# A helical minibinder against a CarD family protein

The binder covered a long helical face of its target, an Erysipelotrichaceae bacterium protein annotated as a CarD family transcriptional regulator. This surface ran from a hydrophobic patch along a nonpolar ridge to a basic end, with a group of strands alongside.

Target sequence: METCLTCKSPLCISHIRLFRTLSEKQQALIVANVIRIPLKKGEIFIHEQEPLSSFVVINRGRFKAYNDTIDGRRNVVYFYRSGDFFGENCLFHPVDSPFTVECVEDGSLCTIPSDIMHRLIQQDHDLSFALLAGLSYRIEALEDEIKSVHVERLENRLYGLLKSLELDYGVVRNGERIIRLPLSQEEMASRLGSSREAISRTLKKMENAGKIRILAHKEILLP

Starting binder, two helices and 65 residues: MRRRIDDPEYFEEVLKILFSKIERLVKLLKEAKNSNGNVSDTMREIVFELMEVEEDLFELKLGNR

Structure prediction before any mutation:
């Protein structure tokens, strides 16, 4: 069981960054109400759609949060490590967990009743700021992921357009099939709802990945 | 009639909604950091919008396959 290096209590929270700036009185309130739950690799803390009434901080180990798709595929949304948190959505009203949370590396979670955390947030601006900082990192990560999904969608649509053009405008030269493009990059951008610059960058990315080879003006080889 | 994420028009609509929600989240974060008052209400709104972004992004990821 992990203990605080300073106070030697297994329930000490002073090592948790989120709570570091709390007064001794406020830390004692958390310690008096915290439940520490040890988990081993593969164990599940909470299943998607199960009631969640506690704010949860990763004390030790590593965890993942995920949804399962209708077809049985797994969408891992977050990876958590010591000091990370979840369950902030239950601070304001009862919720069902939007994710399954599973232990990836042996550790423990600190659960804190949501009403206690809500009261502390109202009393302590530094705690509120620390929570906002944590949420800010998540928002940035989600924004990056949204941009990545958008780029991947354009690449797939552009490749699909090239494959369709190969059927009608493909010629064979030296045993290789080459597309003589009937569209400018600007026209391809218009057709795909994008910009010419985005098309140009995407074509170059596809060539660097070996998915196409750009030959002469308006000539593309699909390997 | 249910819209599908593999419909290019619907995909773009969800994308636009997602970027709009991100822009709103950034605005709310700035308000919360500059506030001397009711941070709890702003934080509640951030948490709600974040949950919606997570759900919509999951749907986009299904359609990107």
């Amino acid at each position: 069981m992990e203990t605080c290096l300073t106070c030697k209590s297994p329930l000490c929270i002073s090592h948790i960054r989120l709570f570091r700036t709390l007064s001794e009185k406020q830390q004692a309130l958390i310690v008096a109400n915290v439940i520490r739950i040890p988990l081993k690799k593969g164990e599940i803390f909470i299943h998607e759609q199960e009631p969640l009434s506690s704010f949860v901080v990763i004390n030790r180990g590593r965890f993942k949060a995920y949804n399962d798709t209708i077809d049985g595929r797994r969408n891992v949304v977050y990876f958590y490590r010591s000091g990370d948190f979840f369950g902030e959505n239950c601070l304001f009203h009862p919720v069902d967990s939007p994710f399954t949370v599973e232990c990836v590396e042996d550790g423990s979670l600190c659960t804190i009743p949501s009403d206690i955390m809500h009261r502390l947030i109202q009393q302590d601006h530094d705690l509120s700021f620390a929570l906002l900082a944590g949420l800010s990192y998540r928002i940035e990560a989600l924004e990056d992921e949204i941009k990545s999904v958008h780029v991947e969608r354009l690449e797939n649509r552009l490749y699909g357009l090239l494959k369709s053009l190969e059927l009608d405008y493909g010629v064979v030269r030296n045993g290789e099939r080459i597309i003589r493009l009937p569209l400018s990059q600007e026209e391809m951008a218009s057709r795909l709802g994008s910009s010419r610059e985005a098309i140009s960058r995407t074509l170059k990315k596809m060539e660097n990945a070996g998915k196409i080879r750009i030959l002469a003006h308006k000539e593309i080889l699909l390997p | 009639m249910r819209r599908r994420i593999d419909d290019p028009e619907y995909f773009e609509e969800v994308l636009k909604i997602l970027f709009s929600k991100i822009e709103r989240l950034v605005k709310l974060l700035k308000e919360a950091k500059n506030s001397n008052g009711n941070v709890s209400d702003t934080m509640r709104e951030i948490v709600f919008e974040l949950m919606e972004v997570e759900e919509d992004l999951f749907e986009l990821k299904l359609g990107n396959r």

All structures and effects described here were computed, and none has been checked by experiment. Each step mutated the parent, the best design up to that point. Mutations always refer to the binder.

## The ridge and its borders

Step 1 combined F19W, L57W and N64F, for a predicted loss. Binder Trp19 added contact with target Glu143, and Trp57 hydrogen-bonded to target Glu145. However, Phe64 gave up the asparagine's hydrogen bonds to target Glu152 and the Arg153 backbone, which may have outweighed those additions.

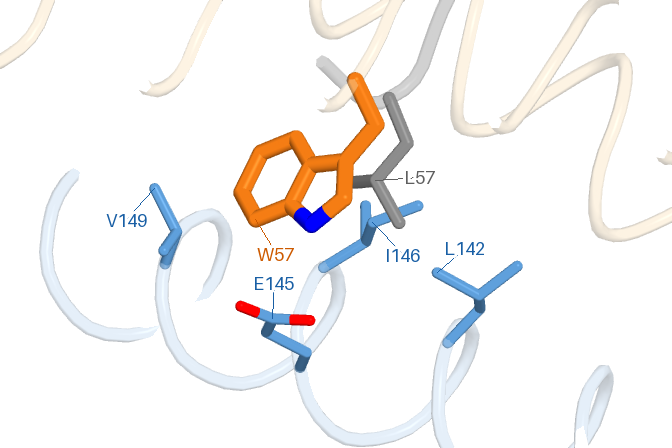
L57W near target Leu142, Glu145, Ile146 and Val149, with the old side chain gray, the new one orange and target residues blue. In every panel, a dashed line is a polar contact in that particular model; the text counts only contacts that most of the models share.

In step 2, R44L with F58E was predicted to impair binding severely. In binder helix 2, Arg44 had rested on target Phe92, and Phe58 on Asn67, Thr69 and Asn75. The variant could not be placed reliably, so neither mutation could be singled out.

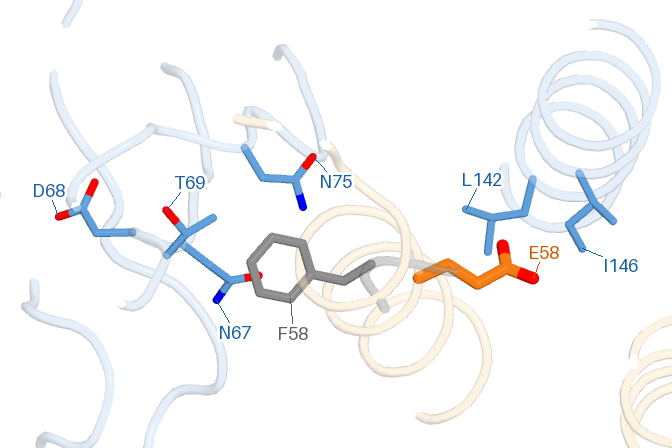
F58E, overlaid on the parent's pose, near target Asn67, Asp68, Thr69 and Asn75.

Step 3, L18K, brought a large predicted loss. Leu18 in binder helix 1 had lain against target Ile146, and the lysine variant found no dependable binding mode. A charge was probably too costly against this nonpolar ridge.

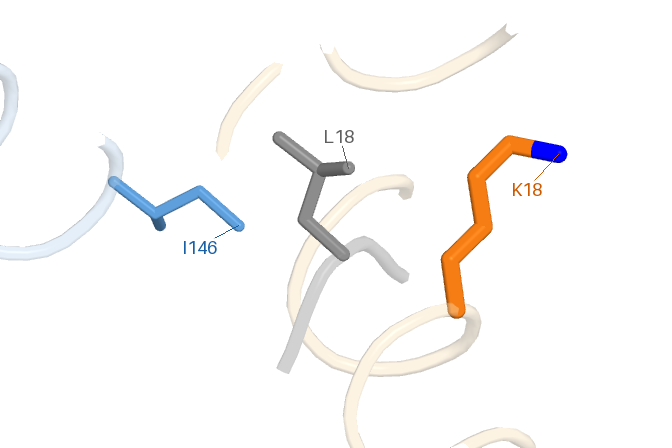
L18K, overlaid on the parent's pose, beside target Ile146.

L25I and K33M, in step 4, were computed to be strongly unfavorable. Binder Ile25 kept the contact with target Ile139, while position 33 moved from target Phe129 to Leu132 and binder Met51 left target Asn89. These small shifts did not explain so large a drop.

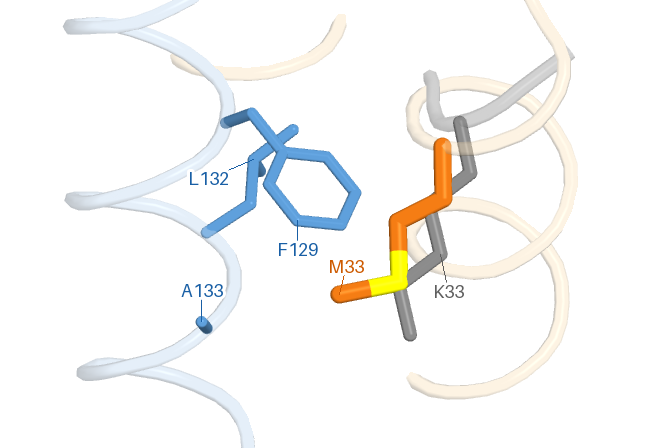
K33M near target Phe129, Leu132 and Ala133.

Step 5 paired D6A with E54D and was predicted to be very harmful. Binder Asp6 had hydrogen-bonded to target Arg153 through its backbone, while Glu54 had hydrogen-bonded to target Tyr78 and touched Phe99 and Leu142. No reliable pose emerged. Aspartate may be too short to reach the tyrosine, though that mutation was not tested alone.

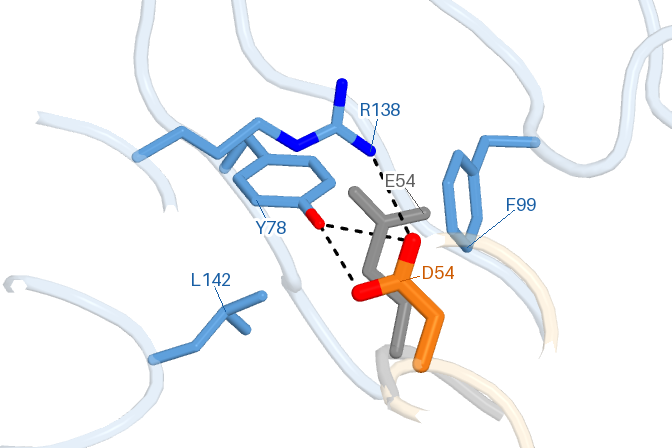
E54D near target Tyr78, Phe99, Arg138 and Leu142.

## The hydrophobic patch and the basic end

Step 6, S40M, gave a predicted gain. The serine in binder helix 2 had only grazed target Phe92, His118 and Gln122, whereas methionine settled against all of them and Ile121. Its long, flexible, nonpolar side chain probably filled space that serine had left open. This design became the parent.

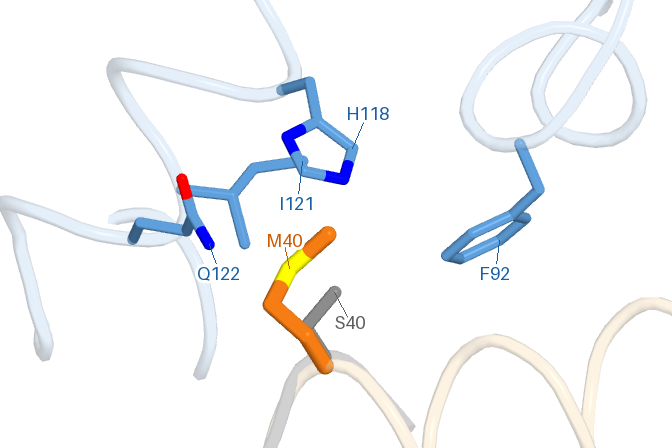
S40M among target Phe92, His118, Ile121 and Gln122.

E12S, in step 7, was predicted to impair binding sharply. Binder Glu12 had only brushed target His150 in the parent, and serine merely brushed Gly193, while binder Asp6 lost its backbone hydrogen bond to target Arg153. Glu12 had formed a salt bridge with target Arg157 in the starting model, so its charge may have helped hold this end in place.

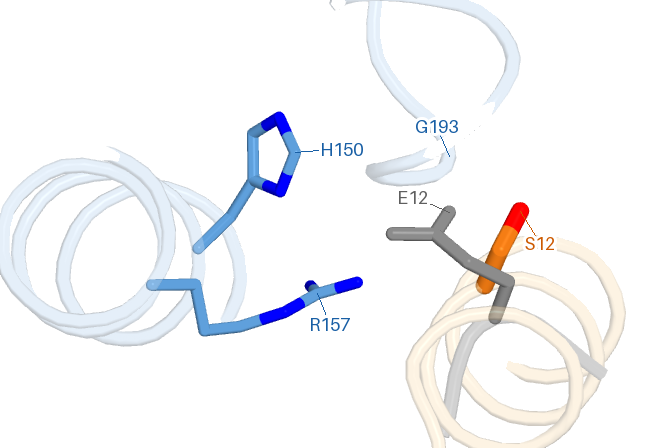
E12S near target His150, Arg157 and Gly193.

## Along the ridge and onto the strands

Step 8 introduced L15F, F19R and L50A, with a large predicted loss. Binder Phe15 moved from target His150 to Ile139, Glu143 and Ile146, suggesting that helix 1 had slipped. Arg19 traded packing against target Ile146 and Lys147 for a salt bridge with Glu143, and Ala50 touched Ile139 instead of Arg138 and Leu142. The new charge pair apparently could not offset the disturbed packing.

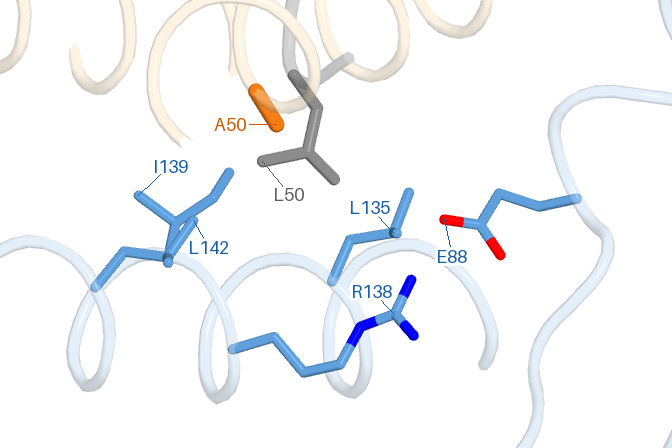
L50A near target Leu135, Arg138, Ile139 and Leu142.

In step 9, L29Q was computed to be highly unfavorable. Binder Leu29 had nestled against target Leu132, Ser136 and Ile139, and the variant had no trustworthy pose. A polar amide was probably ill suited to these largely nonpolar surroundings.

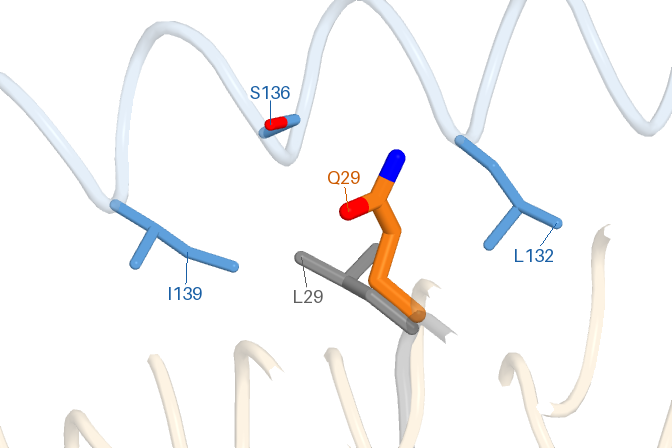
L29Q beside target Leu132, Ser136 and Ile139.

Step 10, L29V with F58K, was predicted to improve binding. Binder Val29 stayed nonpolar but only skimmed the leucine's former partners, and Lys58 kept just target Asn67 from the phenylalanine's contacts. Elsewhere, binder Phe11 gained target Val149 and His150, and the Leu62 backbone hydrogen-bonded to target Arg73, although the binder's tail lost contacts. Lysine may suit the polar strands near target Asp68, but neither mutation was isolated. Both entered the parent.

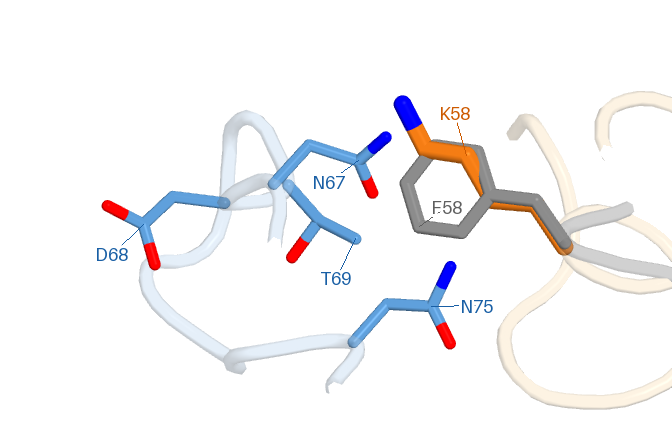
F58K near target Asn67, Asp68, Thr69 and Asn75.

V39A, L57I and L62S made up step 11 and were predicted to be harmful. Binder position 39 lost its faint contact with target Ser128 and Leu132, while Ile57 added Leu142 to Glu145 and Ile146. Ser62 gave up leucine's packing against target Thr69, Arg73 and Asn75, along with the backbone hydrogen bond, a plausible source of the loss.

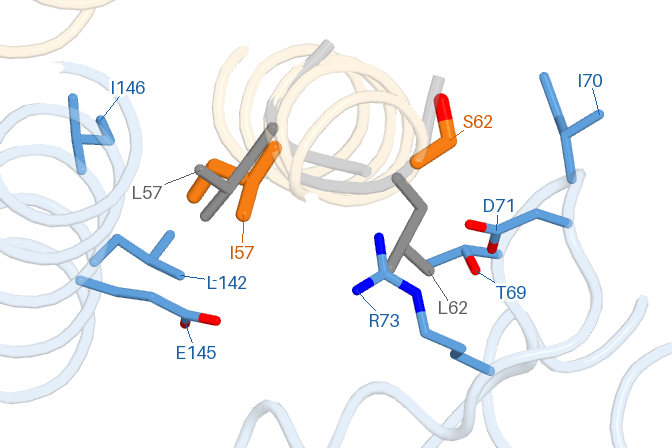
L57I and L62S near target Thr69, Arg73, Leu142, Glu145 and Ile146.

## The binder's ends and their partners

Step 12 brought together I5W, F11W and E54G, for a large predicted loss. The backbone of binder Ile5 had hydrogen-bonded to target Arg153, Phe11 had lain against Val149, His150 and Arg153, and Glu54 had engaged Tyr78 and Phe99. The variant could not be docked with confidence. The tryptophans may have crowded the basic end, while glycine could not make the side-chain bond to Tyr78 and tends to weaken helices.

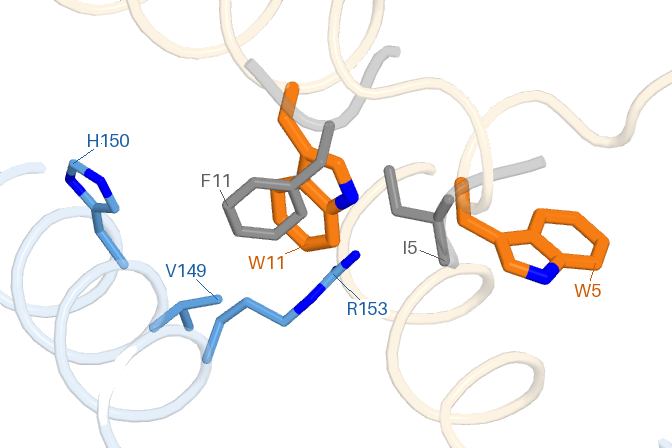
F11W and I5W, overlaid on the parent's pose, near target Val149, His150 and Arg153.

In step 13, L25A with L62E was predicted to impair binding greatly. Binder Ala25 still touched target Ile139, but Glu62 kept only Thr69, losing Asn75 and both the packing and the backbone bond with Arg73. As with serine, a polar residue here seemed unable to replace leucine's nonpolar surface, though the smaller Ala25 may also have contributed.

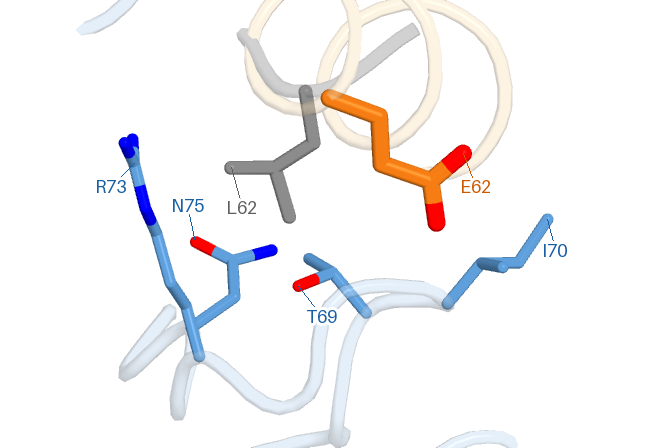
L62E near target Thr69, Ile70, Arg73 and Asn75.

Step 14, P8E with A32L, was computed to be very unfavorable. Binder Glu8 kept proline's contact with target Arg157 and formed salt bridges with it and Arg153, while Leu32 stayed on target Leu132. Yet the binder lost the Ile5 backbone bond to Arg153 and contacts from Phe11 to His150 and Lys33 to Leu132. Removing proline or enlarging alanine may have unsettled helix 1.

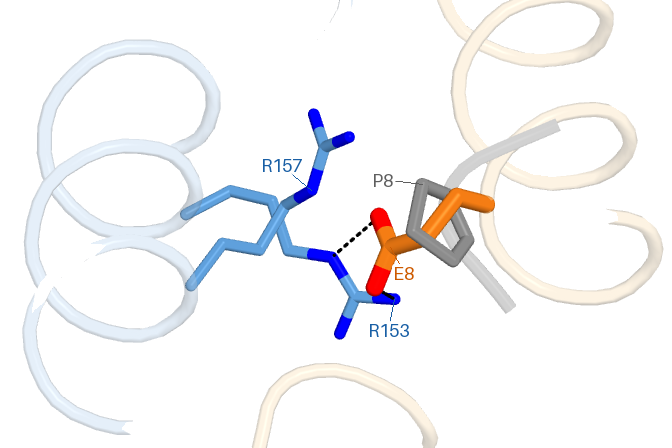
P8E beside target Arg153 and Arg157.

L15V, L18I and L62F, in step 15, produced a predicted gain. Binder Val15 added target Ile146 to its His150 contact, Ile18 stayed on Ile146, and Phe62 preserved leucine's contacts with the strands, including the backbone bond. Binder Glu12 gained a hydrogen bond to target His150, although Ile22 lost Ile139 and Ile146. These nonpolar exchanges may have refined the fit, and they passed into the parent together.

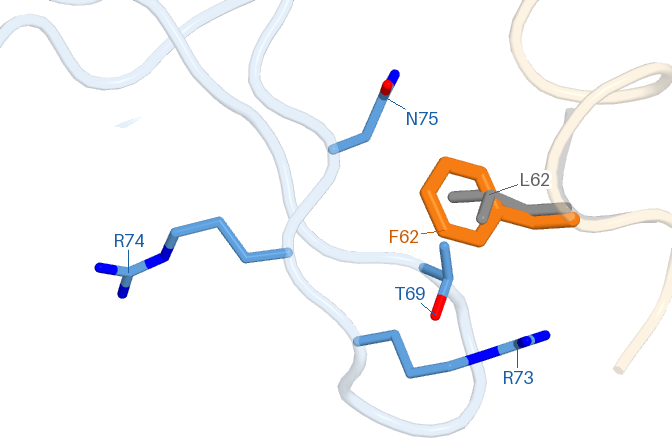
L62F near target Thr69, Arg73, Arg74 and Asn75.

## Around target Phe92

Step 16 combined I22H and M43E and was predicted to be severely harmful. Binder Ile22 had touched target Glu143, and Met43 had sat among Phe92, Ser128, Leu131 and Leu132. No convincing pose remained. Burying a carboxylate in that patch was a likely cause, though the histidine's role was unresolved.

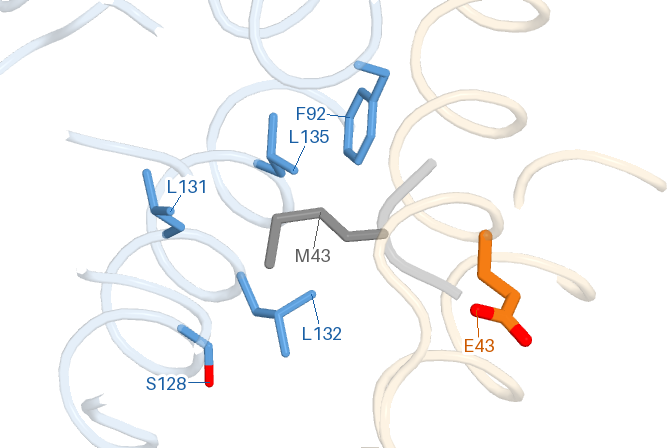
M43E, overlaid on the parent's pose, among target Phe92, Ser128, Leu131, Leu132 and Leu135.

In step 17, K33R with M43I was predicted to be harmless, but no improvement. Binder Arg33 kept target Phe129, and Ile43 kept Phe92 and Leu131. Both lost Leu132, and Ile43 also lost Ser128. New contacts from binder Ile46 to target Leu135 and from Leu50 to Ile139 may have compensated. The parent was retained.

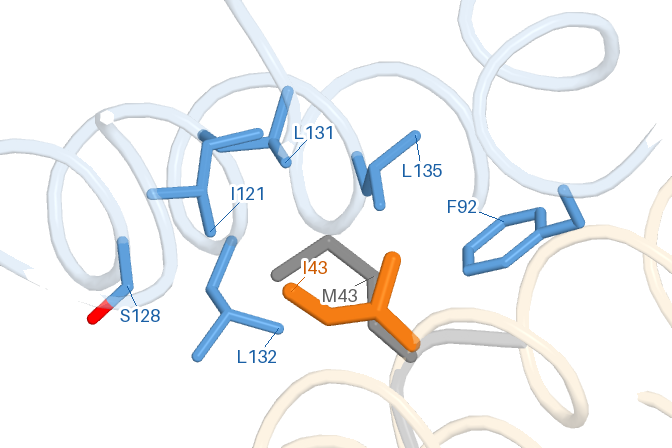
M43I among target Phe92, Ile121, Ser128, Leu131, Leu132 and Leu135.

## The whole interface

The best design came from step 15 and carried L15V, L18I, L29V, S40M, F58K and L62F. Its modelled interface was confident, with a large predicted gain over the start.

Final binder: MRRRIDDPEYFEEVVKIIFSKIERLVKLVKEAKNSNGNVMDTMREIVFELMEVEEDLKELKFGNR

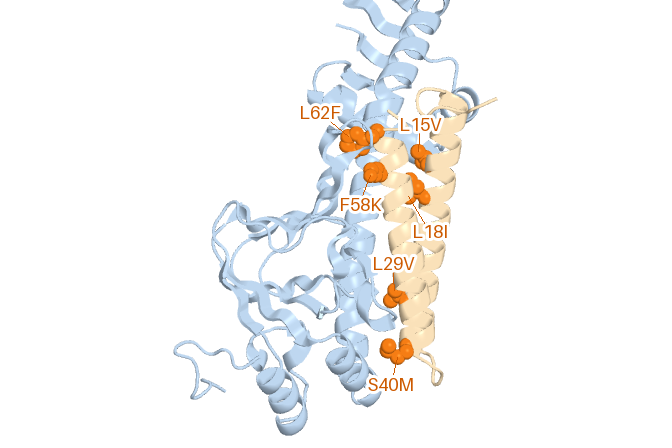
The final complex, with the target pale blue, the binder pale orange and side chains that differ from the start as orange spheres.

The predictions favored nonpolar coverage of the target's patch and ridge. Near target Phe92, that meant methionine at binder position 40, the only gain traced to a single mutation, and methionine or isoleucine at 43. Along target Leu132 to Ile146, they favored aliphatic residues at binder positions 15, 18 and 29, with Phe19, Leu25 and Leu50 retained. On the strands, leucine or phenylalanine suited binder position 62, and Lys58 accompanied a predicted gain.

The favored polar anchors were binder Glu12, by target His150 and Arg157, and Glu54, by target Tyr78, although Glu54 was only ever changed alongside other residues. Backbone hydrogen bonds to target Arg153 and Arg73 also persisted in the best design. The predictions argued against shortening those glutamates, placing polar or charged side chains at binder positions 18, 29, 43 or 62, and adding bulk or salt bridges at the expense of existing contacts.